The target is a plasmid stabilization system protein from Campylobacterales.

Target sequence: MYKIILHKKVIKFINSRNPKDKQKIKEKFELLQNNPYPSNYNIDVKKMRNANGFRLRISDYRFLYDVVEDELIIYMENGDNRGDIY

Starting nanobody, numbered sequentially along the chain: QVQLVESGGGLVQAGGSLRLSCAVSGRISSSSLVGWFRQAPGKEREFVATILWNVGTPLYADSVKGRFTISRDTAKNMVFLQMNSLKIEDTALYYCAVERGLSVVVIDDPENYAYWGQGTQVTVSS

Modelled complex:
Amino acid sequence: MYKIILHKKVIKFINSRNPKDKQKIKEKFELLQNNPYPSNYNIDVKKMRNANGFRLRISDYRFLYDVVEDELIIYMENGDNRGDIY
Amino acid sequence: QVQLVESGGGLVQAGGSLRLSCAVSGRISSSSLVGWFRQAPGKEREFVATILWNVGTPLYADSVKGRFTISRDTAKNMVFLQMNSLKIEDTALYYCAVERGLSVVVIDDPENYAYWGQGTQVTVSS
């Protein structure tokens, strides 16, 4: 199971969401911890085209993260509710 | 049990540099964060920098980015904080801390850190 390391700005973003969305984010993060790669069909993950990181989408929210596979670590430094950035 | 001893604090003029060391006795989990926090008189403990123990990936508070560098030596079980371009507002008691081993961790929350040293004083004068 992967460890998620959150920057304070990500937790602030999550905590400012309504209770239903906070619970959905928590559930999707738990699924991410089991498999943070696009092979996990229970979550909407894509590899970023211009970077080594990944993007998790939950409803209108987007979370950007890197994976340190040797340590089973997910680094999540960004989350927002802006539109897609394809 | 993990015990931490900070050293390298002192008095320095603004614009100067100091290097802090943290000696860790005991085992540090490879997935743990080891970080530096600071506390000025009358203020709450503030996150400075943290490092992934095994990989060495650093993370910094915005107020110190570009001026401070965290590093570690896994063979010596030590963490370092190189502080450059010091400002008067950097004056504080600096603590080394080891993260609890949580499955989800907020890097800058002191409650996510289980073990703390006694601190080393850094005083920056004009």

Every structure and outcome described here was predicted by computation, and none was measured.

The first design made the change S31F in the binder's CDR1, where the serine only grazed the target's K3, E71 and I73. It ranked about the same as the starting nanobody, which remained the best design so far. The phenylalanine merely brushed K3, so its ring apparently found little to lie against.

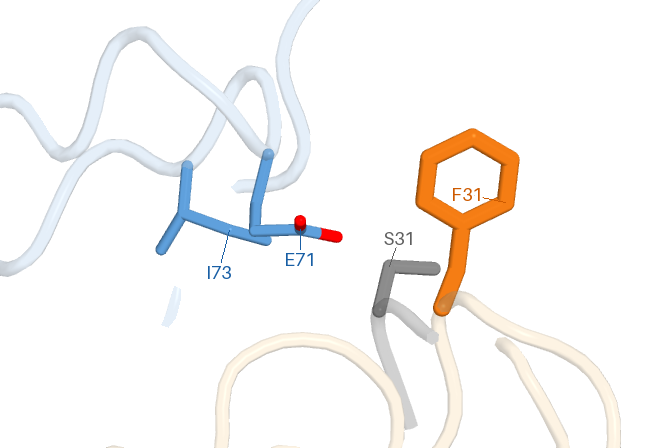
S31F near the target's E71 and I73, with the old side chain in gray, the new one in orange and target residues in blue. Here and below, any dashes link polar atoms that lie close in one sampled model; the description keeps to bonds found in a majority of the models.

V104F changed a CDR3 valine that rested against the target's I4 and L6. Computed binding went down, and the change was dropped. The model could not place this binder with confidence, so there were no reliable contacts to read. Phenylalanine is hydrophobic like valine but much bulkier, and it may not have fitted.

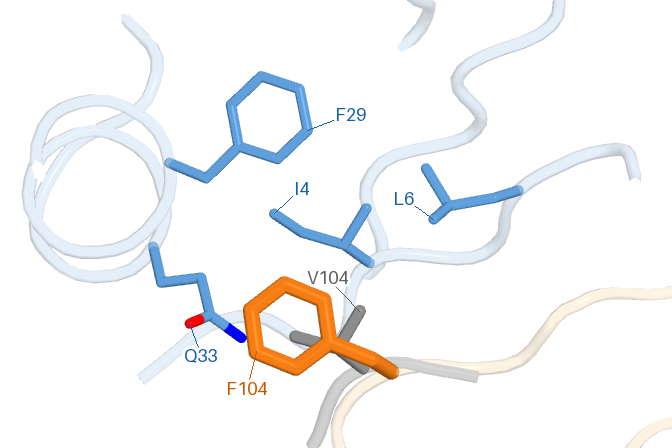
V104F with the target's I4, L6, F29 and Q33.

V104E put a negative charge in place of the same valine, beside the target's I4 and L6. This design ranked worse than the start, again with an uncertain placement. A carboxylate gives up favorable contact with water when it sits among hydrocarbon side chains, which was a plausible cost here.

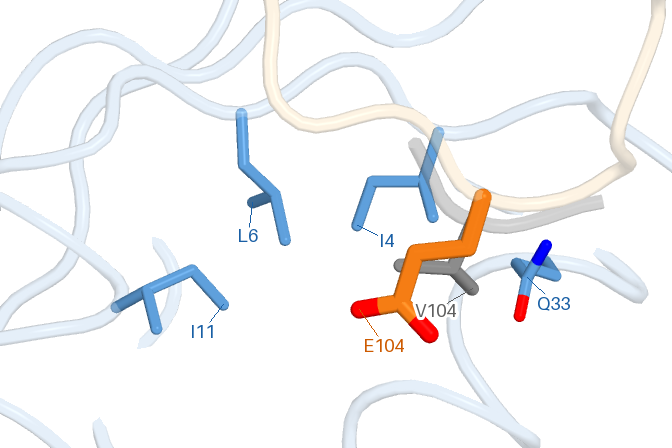
V104E with the target's I4, L6, I11 and Q33.

The next design combined S30N, V104Y and D108Q. The binder's S30 had hydrogen-bonded to the target's E71, V104 had touched I4 and L6, and D108 had leaned on K8. By the model, it was less likely to bind than the start, and it was set aside. No dependable complex emerged. A bulky ring at 104 recalled V104F, but any of the three changes could have contributed.

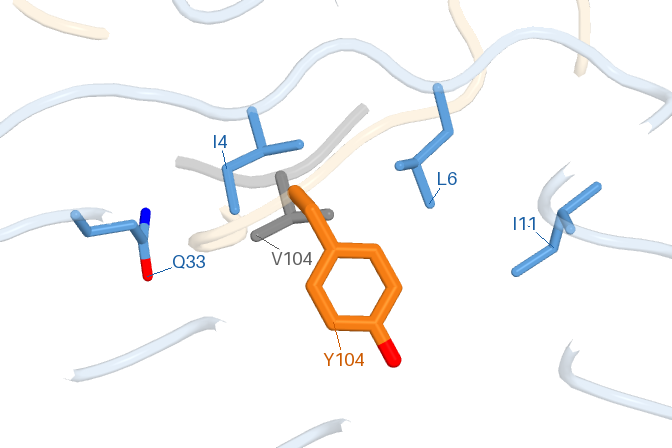
V104Y with the target's I4, L6, I11 and Q33.

I107Y changed a CDR3 isoleucine that lay against the target's I5 and H7 and shared a backbone hydrogen bond with L6. Computed binding went up sharply, making this the best design so far. The tyrosine kept those interactions, added packing against L6 and E77, and hydrogen-bonded to E77. The binder's D109 also came against the target's K8, while N54 and T57 lost their packing on E71 and Y75, respectively. Tyrosine probably suited the site because its ring could cover the target's strand while its hydroxyl reached an acidic partner.

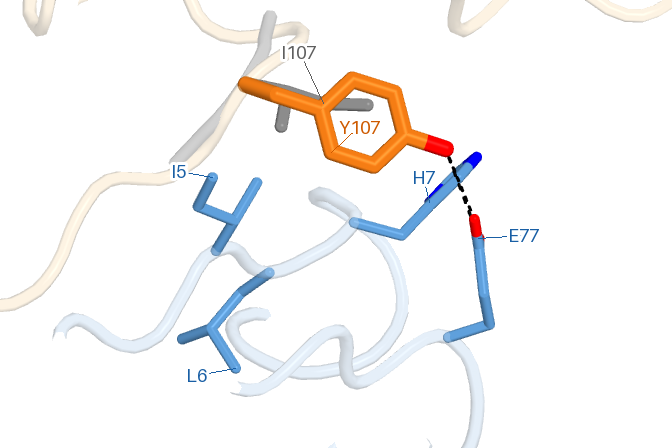
I107Y with the target's I5, L6, H7 and E77.

With Y107 in place, N54S, V55T and P110E were made together. In CDR2, N54 had hydrogen-bonded to the target's E71 and V55 had rested on it, while P110 in CDR3 had hardly reached K8. The design ranked better and became the best design so far, carrying all three changes forward. S54 and T55 kept the same kinds of contact with E71, E110 found no lasting partner, and the backbone of the binder's D108 lost a hydrogen bond to K8. Small hydroxyl side chains may sit comfortably beside a glutamate, but the contacts did not explain the gain or single out a change.

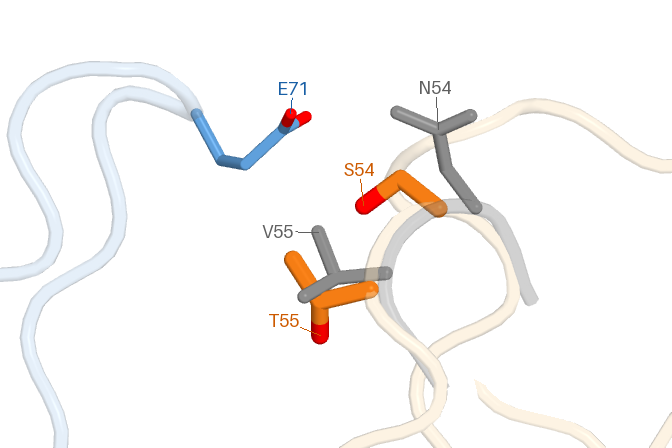
N54S and V55T with the target's E71.

V104D replaced the valine lying against the target's I4 and L6 with a short acidic residue. The model judged it far less likely to bind than the best design so far. The aspartate still touched I4 but lost L6. Since it is close to valine in size, the trouble was probably charge in a hydrophobic spot, consistent with V104E.

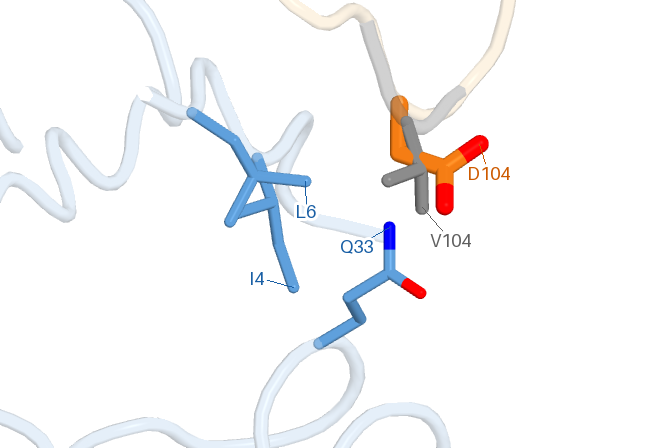
V104D with the target's I4, L6 and Q33.

Y107R exchanged the tyrosine that contacted the target's I5, L6, H7 and E77 for arginine. Computed binding went down steeply, and tyrosine was retained. The arginine formed a salt bridge with E77 and a hydrogen bond to H7, but no longer packed against L6 or E77. Attractive as those polar contacts looked, they apparently could not replace the broad, rigid surface of a ring.

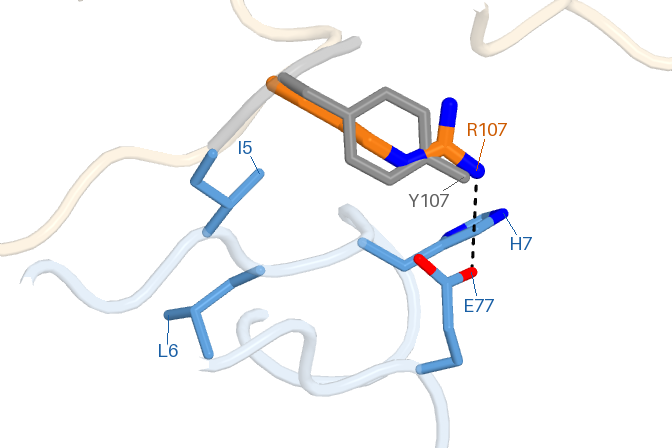
Y107R with the target's I5, L6, H7 and E77.

Y107L put an aliphatic side chain in place of that ring and its hydrogen bond to the target's E77. It ranked far worse than the best design so far. Leucine touched I5 and Y75 and kept the backbone bond with L6, but lost H7 and E77. Elsewhere, the binder's L52 gained contact with E71 and D109 left K8. Hydrophobicity alone seemed insufficient at 107.

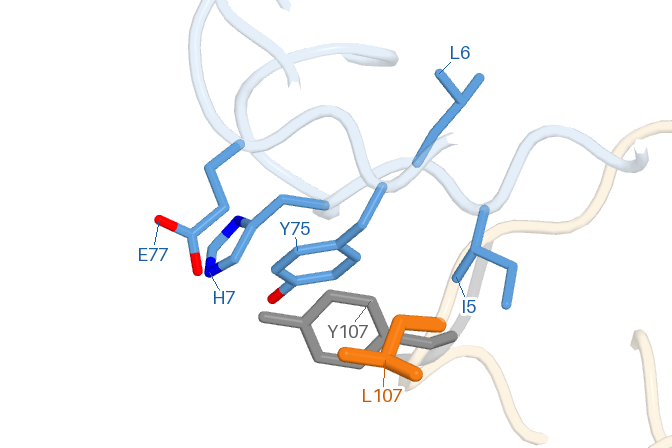
Y107L with the target's I5, L6, H7, Y75 and E77.

L33S, L52P and L59K replaced three binder leucines that had rested on the target's I5, I73 and Y75, respectively. By the model, binding became far less likely, and none was kept. The binder had no convincing position on the target. Stripping away hydrophobic contact could account for this, as could proline distorting CDR2, but the effects could not be separated.

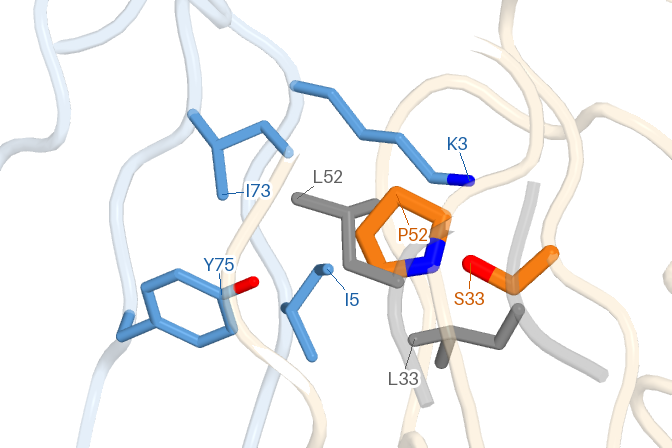
L52P and L33S with the target's K3, I5, I73 and Y75.

D108L changed a CDR3 aspartate that, in the best design so far, lay against the target's K8 and hydrogen-bonded to its backbone. The design ranked far worse and was discarded. Leucine still touched K8 but could not supply that bond. The binder's V106 also lost K8, and Y107 lost both its packing and its hydrogen bond with E77. This suggested that the aspartate helped hold its neighbors in position.

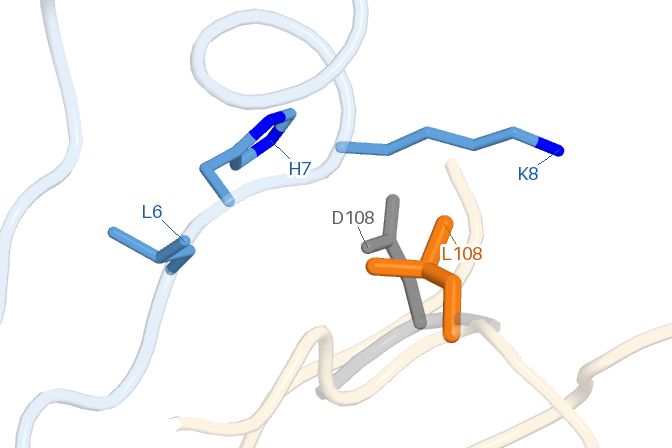
D108L with the target's L6, H7 and K8.

S103Y, V105I and Y107I came together in CDR3. S103 had made backbone hydrogen bonds to the target's I4 and Q33, V105 had covered K3 and I5 while pairing with the I4 and L6 backbone, and Y107 had spanned I5 through H7 and E77. Computed binding went down by a wide margin. Positions 103 and 105 kept their contacts, but I107 retained only I5 and the backbone bond with L6. The binder's S30 gained a hydrogen bond to E71, while T55 left E71, D108 lost its bond to K8, and D109 left K8. Losing tyrosine was the likeliest cause, given the single changes at 107, so the design said little about the other two.

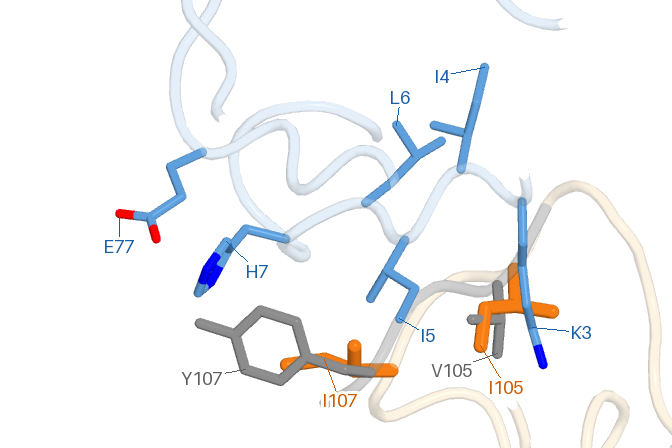
Y107I and V105I with the target's K3, I4, I5, L6, H7 and E77.

D108Y placed an aromatic ring where aspartate had hydrogen-bonded to the backbone of the target's K8. This binder was far less likely to bind, by the model, than the best design so far. Y108 touched K8 without making that bond. The binder's V106 lost K8, and Y107 lost its hydrogen bonds to both L6 and E77. As with leucine, a larger, uncharged residue appeared to unsettle the surrounding loop.

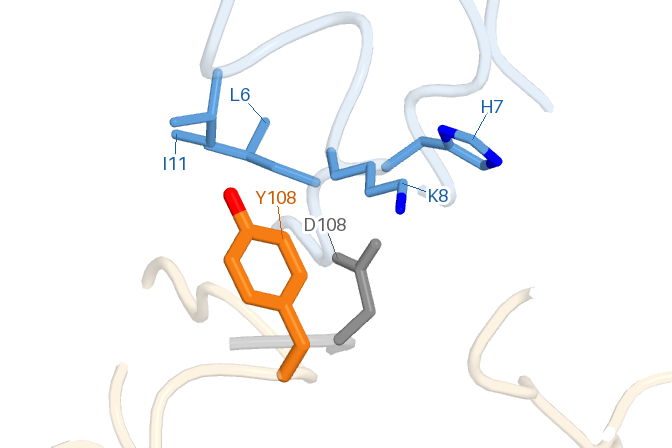
D108Y with the target's L6, H7, K8 and I11.

Another design joined S31R, Y107R and D109G. The binder's S31 had only skimmed the target's K3, Y107 had bridged I5, L6, H7 and E77, and D109 had rested on K8. It ranked far worse and was not carried forward. R31 lay against K3 and hydrogen-bonded to the backbone of the target's M1 and L72. However, R107 kept only H7 and the L6 backbone bond, and G109 had no stable contact. Y107R had been costly alone, and the new CDR1 contacts evidently did not make up for the losses.

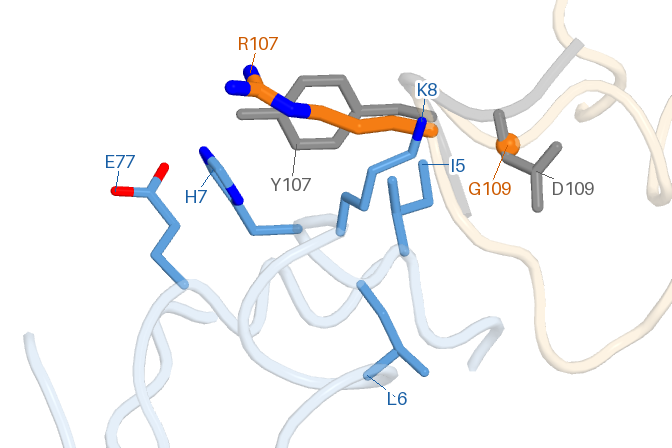
Y107R and D109G with the target's I5, L6, H7, K8 and E77.

Y107S kept a hydroxyl but removed the ring that had reached across the target's I5, L6 and H7 to E77. Computed binding went far down, so the best design so far stood. Serine hydrogen-bonded only to the L6 backbone. The binder's S54 and T55 lost E71, while S30 gained it and L59 met H7. A hydroxyl seemed of little use without the ring's reach and surface.

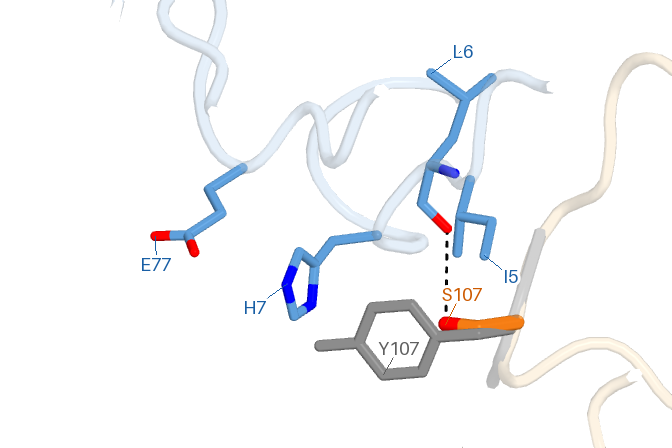
Y107S with the target's I5, L6, H7 and E77.

V105P changed the valine that covered the target's K3 and I5 and shared backbone hydrogen bonds with I4 and L6. It ranked far worse than the best design so far. Proline preserved the packing and the L6 bond, and the binder's T57 regained Y75, but the I4 bond disappeared. Proline has no backbone NH to donate, so it probably broke the strand-like pairing between CDR3 and the target.

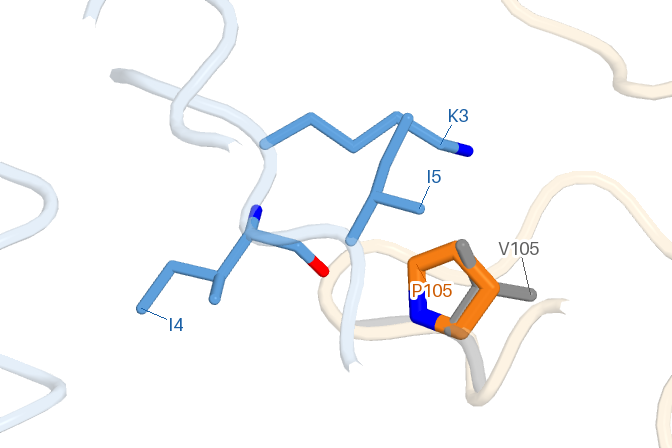
V105P with the target's K3, I4 and I5.

The best design overall carried N54S, V55T, I107Y and P110E. It ranked far better than the start, and its interface was predicted with confidence.

Final sequence: QVQLVESGGGLVQAGGSLRLSCAVSGRISSSSLVGWFRQAPGKEREFVATILWSTGTPLYADSVKGRFTISRDTAKNMVFLQMNSLKIEDTALYYCAVERGLSVVVYDDEENYAYWGQGTQVTVSS

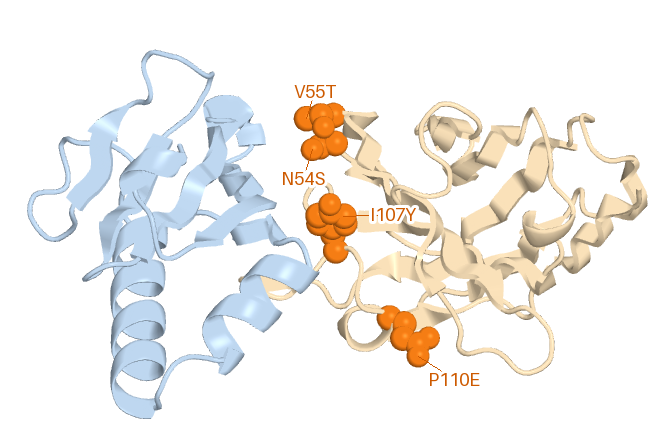
The whole final complex, with the target in pale blue, the binder in pale orange and side chains that differ from the start as orange spheres.

For this target, the predictions favor a CDR3 that runs alongside the strand from K3 to L6, with backbone hydrogen bonds from binder positions 102, 103, 105 and 107. Proline is best avoided at 105. Position 104 favors a compact hydrophobic residue such as valine against the target's I4 and L6, rather than a ring or an acid. Position 107 favors tyrosine, which both covers I5 through H7 and hydrogen-bonds to E77. Isoleucine, leucine, arginine and serine all fared much worse there. At 108, aspartate bonded to the target's K8 backbone is preferred to leucine or tyrosine.

Around this core, the predictions support keeping the binder's L33, L52 and L59 against the target's I5, I73 and Y75, although they were changed only as a group. Small polar residues at 54 and 55 are compatible with the target's E71. The binder's E99, salt-bridged to K3, and V106, against K8 and I11, also form part of the modelled interface but were never varied.